# Redesigning a nanobody against a Pseudomonas DUF3144 protein

An arginine, long and positively charged, projects from a helix with a histidine one turn away on either side. It marks a largely helical site on the target, a DUF3144 domain-containing protein from Pseudomonas. All structures and effects on binding here are computed by a model, and none is measured.

Target sequence: MQTTDTALNSNTANAAALSQRLEAINEHVKASSASPAFKDATLKAGLAYAIFLTELEEGGTAHSEEQIQHLLERTEQHCHLYETEFTNLVKGSSEDE

Starting nanobody: DVQLVESGGGLVQAGGSLGLSCAASGTDPRYADVGWYRQAPGKQREMVATSFYYGGNIYADSAKGRFTISRDNAKNTVYLQMNSLKPEDTAVYYCNYIHFRRRSLEFNYWGQGTQVTVSS

Backbone model:
């Protein structure tokens, strides 16, 4: 365990940044012309990750530091995947006019 | 209790293929992200592939084009097909199961690992 206060502050900052990315992703999905099934699944994933981030930001998580880092990484992977792979799909659908 | 059991590891020549399996019990795969990680001696554990429950997959750069993650939710099993194996792929491979609908006490699960050794 390298640091306590600094590690917690970094995790909270990471959680806040990921929360903003996740909110933008969720709004983008809602505005897209993607299938209802894809929208439902993607938004349910976004809710699951948002609950974790909220717990972390509020300082009330039972997760170990290793678990927090792993879950932050997985949350970032979700955001990254959407931003790189599904923004192109959504863009194509959004240009249906 | 959640239990994850990896199988399919072994010794293989460079250029060969292996299929890994991770059988899970005691959890609901409909609400989990599942992934494969590996750890070589003296290195940190690294992600190889992740399958998100909404249907997306992501791969480490070292795995893209060679490895394929898949899952069978009815059998509660996740697979990693590894082709064109290189000596650099030698590691213990772990499956990981993250369940976001569970209370925080039962959230993140790891298997015991299976050894993959790729000889040159």

Numbering runs sequentially along each chain rather than following an antibody scheme. Each candidate is built on and compared with the parent sequence, meaning the best design so far.

## 1. I98H and F107Y

The first candidate carries I98H and F107Y in the binder's CDR3, and it ranks worse than the start. Both replacements add polarity to hydrophobic positions. Neither design is placed reliably on the target, so contacts cannot explain the decline, and the two effects cannot be separated. The start remains the parent sequence.

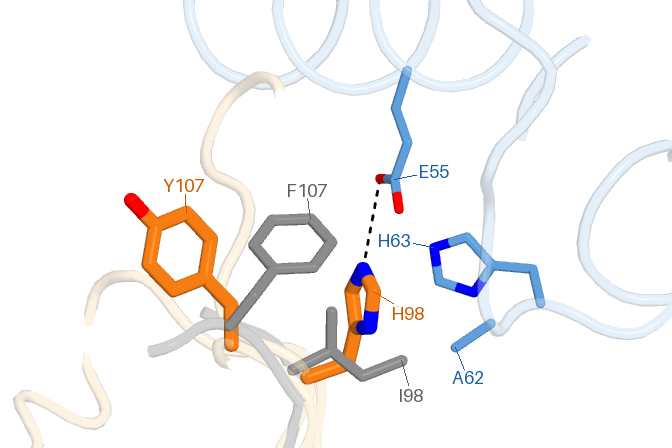
I98H and F107Y near target Glu55, Ala62 and His63, with the old binder laid onto the new pose, old side chains in gray, new ones in orange and target residues in blue. Here and below, any dashes link polar atoms that lie close in one sampled model; a bond that most other predictions lack is treated as absent in the text.

## 2. I98F

Tried alone, I98F also ranks worse. This CDR3 position stays hydrophobic but trades a branched side chain for a larger, flat ring. The binding geometry is uncertain before and after, so a poor fit of shape is only a guess. Ile98 stays.

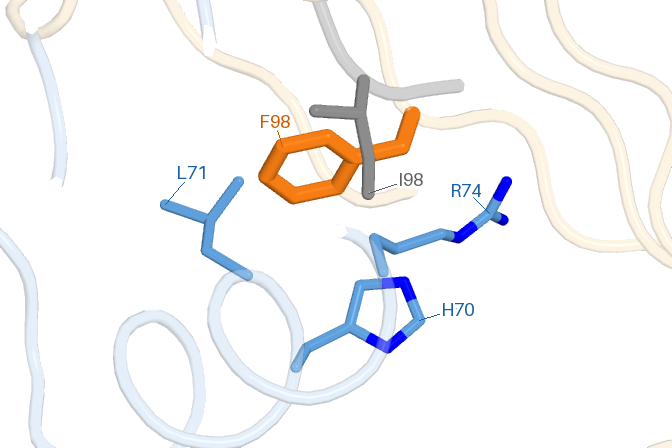
I98F with target His70, Leu71 and Arg74.

## 3. I98W

With I98W, the candidate again ranks worse and is dropped. There is still no dependable pose to inspect. Three different rings have now fared poorly in place of binder Ile98, two of them as single replacements, which suggests that an aliphatic side chain suits the position better.

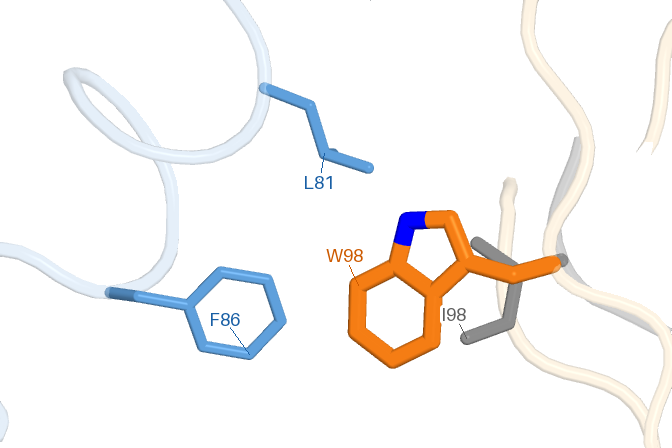
I98W with target Leu81 and Phe86, the old binder laid onto the new pose.

## 4. N108D

N108D, near the end of CDR3, ranks better and becomes the parent sequence. The binder now settles into a credible pose, with its Asp108 resting against target His70 and Leu71.

Aspartate is almost the same size as asparagine but carries a negative charge, which may suit a helix bearing target His70 and Arg74. That is an inference, because the modelled contacts of Asp108 involve packing alone, with no salt bridge.

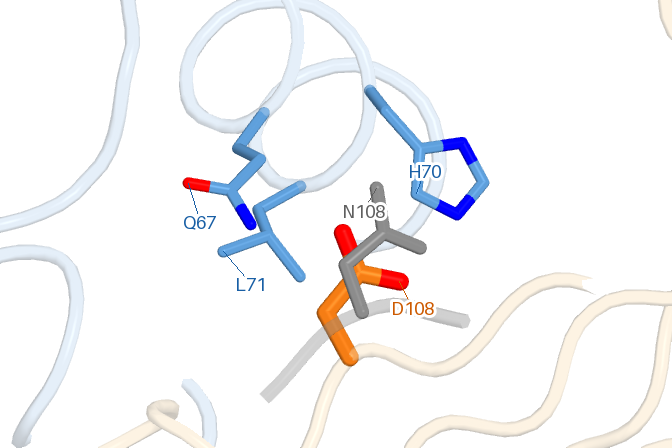
N108D with target Gln67, His70 and Leu71.

## 5. Y53F

Y53F in CDR2 ranks about level with the parent sequence. Binder Tyr53 lies against target Ala41 and Lys44, while phenylalanine shifts to Lys44 and Ala45 on the same helix. The tyrosine makes no hydrogen bond to the target, which may be why losing its hydroxyl matters little. Tyr53 is retained.

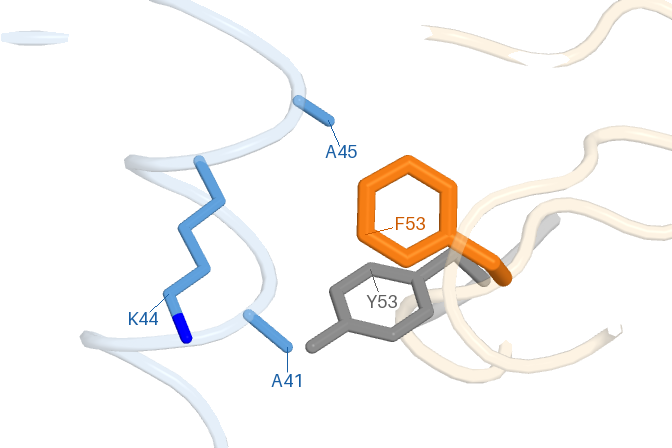
Y53F with target Ala41, Lys44 and Ala45.

## 6. N96P

At the base of CDR3, N96P ranks worse. Binder Asn96 hydrogen-bonds to target His70 and Arg74 and also sits against the histidine, whereas the proline candidate has no reliable placement. Proline lacks the side-chain amide and restricts the backbone, and either change could account for the loss. Asn96 stays.

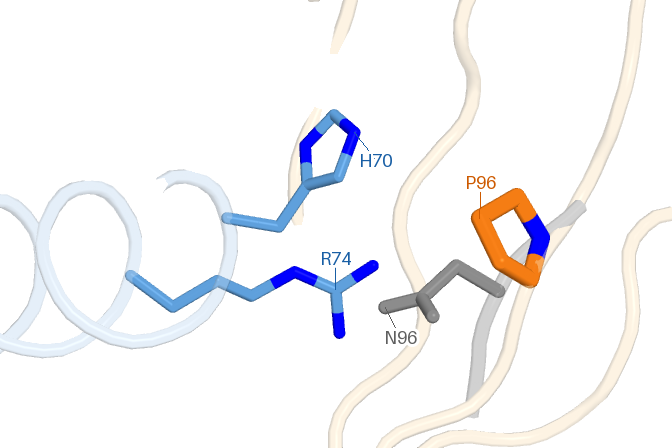
N96P with target His70 and Arg74.

## 7. D33R

The CDR1 replacement D33R ranks far worse and is discarded. Binder Asp33 forms a hydrogen bond with target Tyr49, but with arginine the complex is no longer well defined. A short acid has become a long base close to target Arg74, so charge repulsion and crowding plausibly add to the cost of the missing bond.

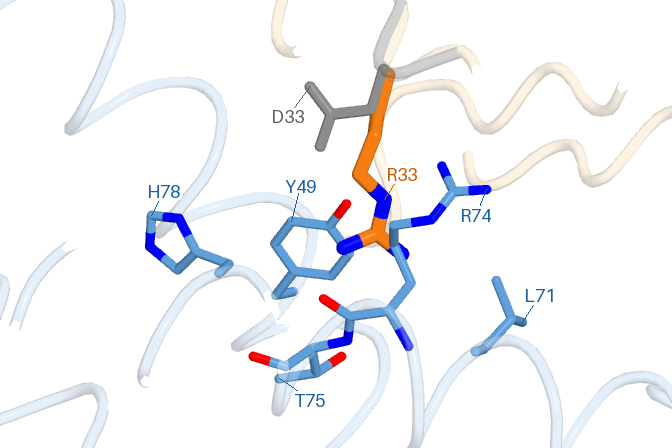
D33R laid onto the earlier design's pose, with target Tyr49, Leu71, Arg74, Thr75 and His78.

## 8. T50Q

T50Q in CDR2 gives a candidate that ranks worse. Binder Thr50 touches target Arg74 and hydrogen-bonds to Gln77, and the pose becomes uncertain once it is replaced. Glutamine can also make hydrogen bonds, but its greater length probably puts the polar group in an unsuitable place. The parent sequence keeps Thr50.

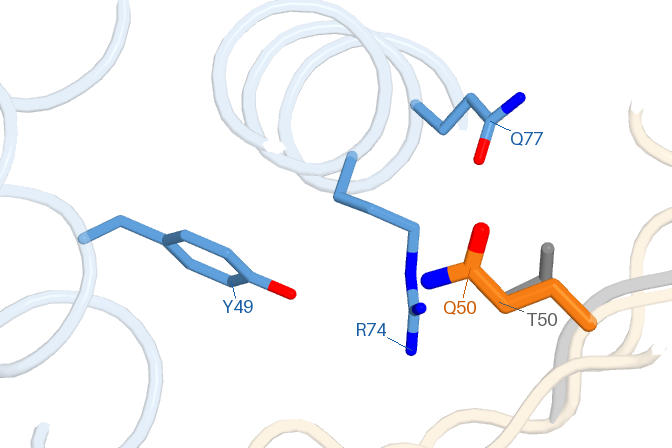
T50Q with target Tyr49, Arg74 and Gln77.

## 9. E106Y

E106Y in CDR3 leaves the ranking essentially unchanged. Binder Glu106 only grazes target His63, whereas tyrosine hydrogen-bonds to it and lies against target Phe52, His63 and Leu71. Meanwhile, binder Leu105 loses its own contact with target Phe52.

The ring may partly take over its neighbour's role, so a richer set of contacts at one position need not improve the whole interface. The replacement is not carried forward.

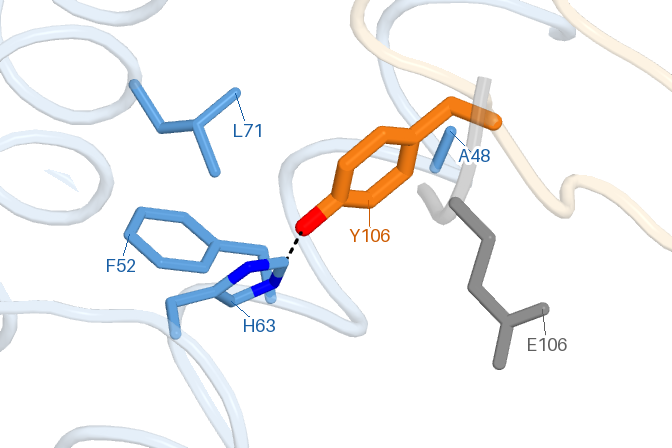
E106Y with target Ala48, Phe52, His63 and Leu71, the old binder laid onto the new pose.

## 10. F100P

The candidate with F100P, also in CDR3, ranks about the same as the parent sequence. Binder Phe100 covers target Ala45, Ala48 and Tyr49, while proline merely brushes Lys44, Ala45 and Ala48. Giving up that packing at no evident cost suggests that the large ring contributes little overall, although a stiffer loop might be compensating. Phe100 remains in the parent sequence.

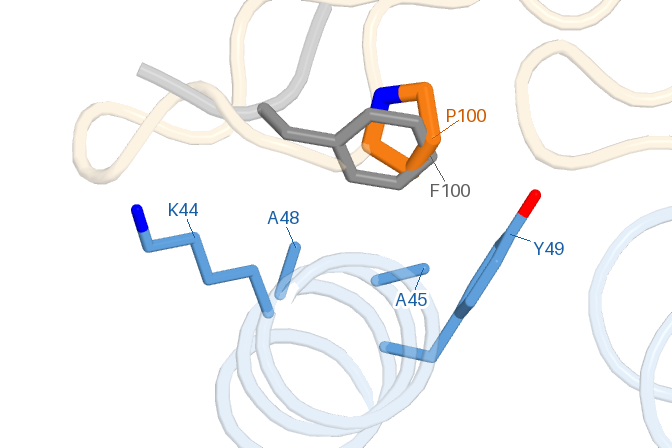
F100P with target Lys44, Ala45, Ala48 and Tyr49.

## 11. Y54I

Y54I in CDR2 ranks better and is adopted. Binder Tyr54 reaches target Phe38, Ala41, Thr42, Ala45, His78, Leu81 and Phe86, with a hydrogen bond to His78. Isoleucine keeps most of this packing but gives up Phe38, Ala45 and the hydrogen bond.

Elsewhere, binder Ile98 gains contact with target Tyr49, while binder Phe52, Ile58 and Leu105 lose touch with target Arg74, Leu81 and Phe52, respectively. With more lost than gained, the contacts alone do not explain the improvement. One possibility is that a compact aliphatic side chain fits this mostly hydrophobic patch with less strain.

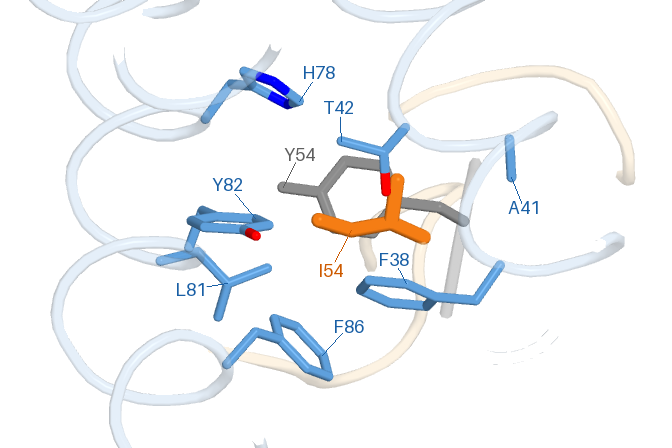
Y54I with target Phe38, Ala41, Thr42, His78, Leu81, Tyr82 and Phe86.

## 12. G35D and F52N

Combining G35D in CDR1 with F52N in CDR2 produces a candidate that ranks far worse. In the parent sequence, binder Gly35 is just within reach of target Arg74, and binder Phe52 rests on target Gln77, His78 and Leu81. The candidate has no trustworthy pose.

An acid near an arginine looks attractive, but there may be no room for it, and asparagine removes a broad hydrophobic surface. Either replacement could be responsible, and neither is kept.

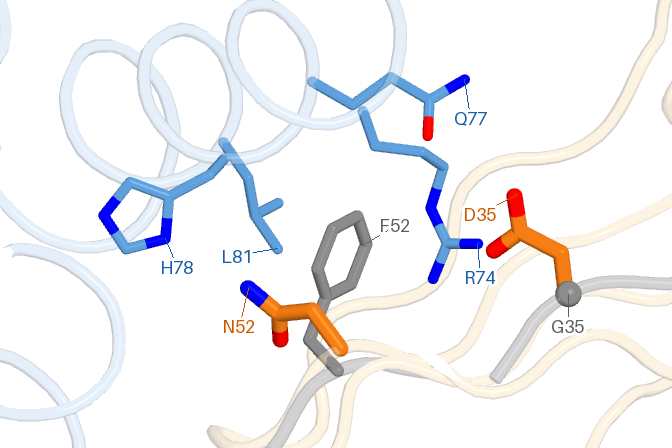
F52N and G35D with target Arg74, Gln77, His78 and Leu81.

## 13. G35I and F100L

G35I in CDR1, paired with F100L in CDR3, likewise ranks far worse. The light touch of binder Gly35 on target Arg74, and the packing of binder Phe100 against target Ala45, Ala48 and Tyr49, give way to an ill-defined complex. Since position 100 tolerates proline, added bulk at position 35 is the likelier cause, though this pair cannot establish it. Both replacements are dropped.

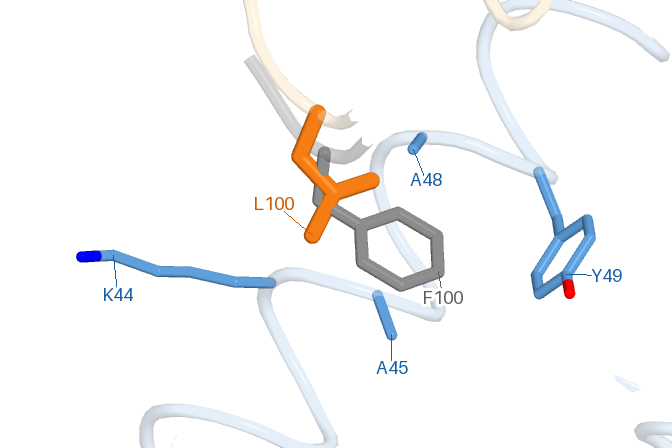
F100L with target Lys44, Ala45, Ala48 and Tyr49.

## 14. N57T and F100V

With N57T in CDR2 and F100V in CDR3, the candidate ranks better, and both enter the parent sequence. Binder position 57 has no consistent target contact as either asparagine or threonine. At position 100, packing moves from target Ala45, Ala48 and Tyr49 to Leu47 and Ala48. Binder Tyr53 also picks up target Ala45, while binder Ile54 lets go of target His78.

The smaller valine may allow the loops to sit more comfortably along the target helix. However, Thr57 could act indirectly through the shape of CDR2, so the gain belongs to the pair.

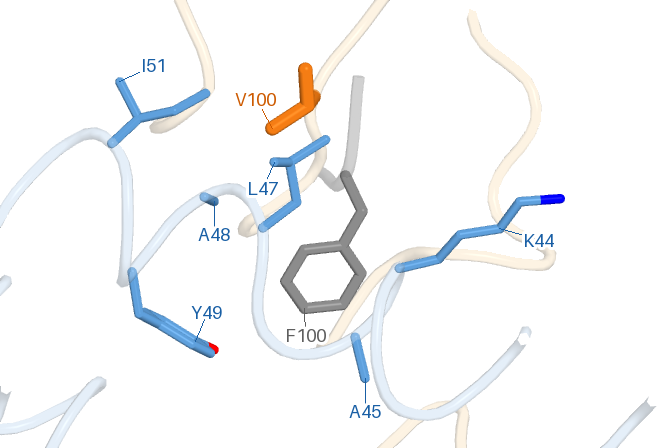
F100V with target Lys44, Ala45, Leu47, Ala48, Tyr49 and Ile51.

## 15. G35F

On its own, G35F in CDR1 ranks far worse. Binder Gly35 only skims target Arg74, yet putting a ring there leaves the binder without a convincing placement. This isolates a cost at position 35 and agrees with the candidates containing aspartate or isoleucine there. Glycine probably leaves space that the target arginine or nearby binder residues need, and it is retained.

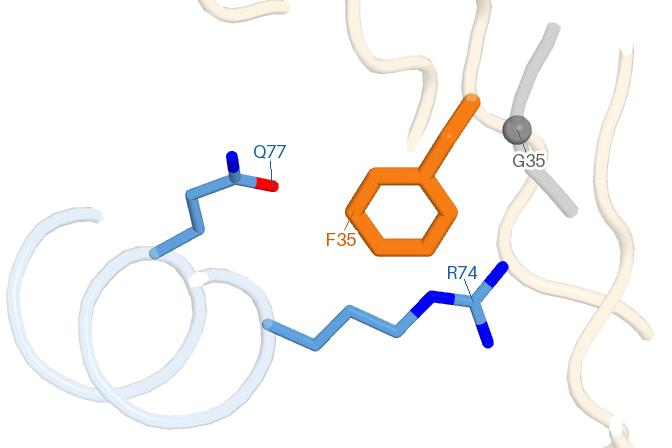
G35F with target Arg74 and Gln77.

## 16. Y53K

The CDR2 replacement Y53K ranks far worse and is not kept. Binder Tyr53 lies across target Ala41 and Ala45, while lysine holds only Ala41. Binder Thr50 loses its hydrogen bond to target Gln77, and binder Phe107 leaves target Ala48.

There are gains too: binder Tyr37 hydrogen-bonds to target Arg74, binder Thr50 touches that arginine, and binder Ile54 regains target His78. Given that phenylalanine is tolerated at position 53, the alanine patch appears to suit a flat ring better than a flexible, charged chain. Repulsion from nearby target Lys44 may also contribute.

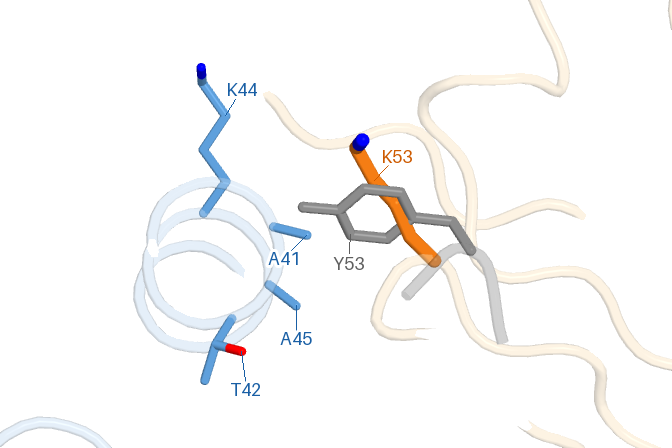
Y53K with target Ala41, Thr42, Lys44 and Ala45.

## The resulting design

Candidate 14 is the best overall, carrying Y54I, N57T, F100V and N108D. It ranks far better than the start, and its interface is predicted with moderate confidence.

Final sequence: DVQLVESGGGLVQAGGSLGLSCAASGTDPRYADVGWYRQAPGKQREMVATSFYIGGTIYADSAKGRFTISRDNAKNTVYLQMNSLKPEDTAVYYCNYIHVRRRSLEFDYWGQGTQVTVSS

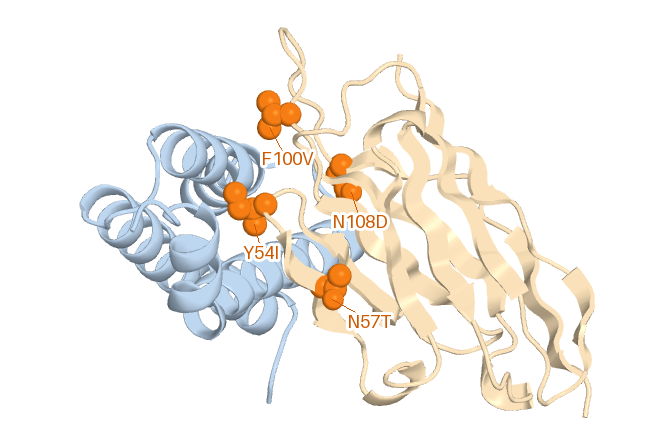
The whole final complex, with the target in pale blue, the binder in pale orange and the side chains that differ from the start as orange spheres.

## What this target wants from a binder

The predictions favor short polar side chains around target Arg74. In the final model, binder Asp33 hydrogen-bonds to target Tyr49 and makes a backbone hydrogen bond with Arg74. Binder Asn96 bonds to target His70 and Arg74, and binder Thr50 to target Gln77. The framework takes part as well, although no candidate tests it: binder Tyr37 bonds to target Gln77 and leans on His70 and Arg74, binder Arg45 forms a salt bridge with target Glu66, and binder Trp110 meets target His70.

Around this polar centre, the predictions favor hydrophobic side chains of suitable size. Branched aliphatic residues serve at binder Ile54 (on target Phe38, Ala41 and Tyr82 in the final model), Ile98 (on target Tyr49 and Arg74) and Val100 (on target Leu47 and Ala48), the last tested only alongside Thr57. Rings serve at binder Phe52 (on target Gln77 and Leu81), Tyr53 (on target Ala41 and Ala45) and Phe107 (on target Ala48, Phe52 and Leu71). At binder position 108, beside target Leu71, aspartate is preferred to asparagine.

For better predicted binding, keep binder Gly35, and avoid positive charge at binder positions 33 and 53, a long side chain such as glutamine at 50, proline at 96 and rings at 98.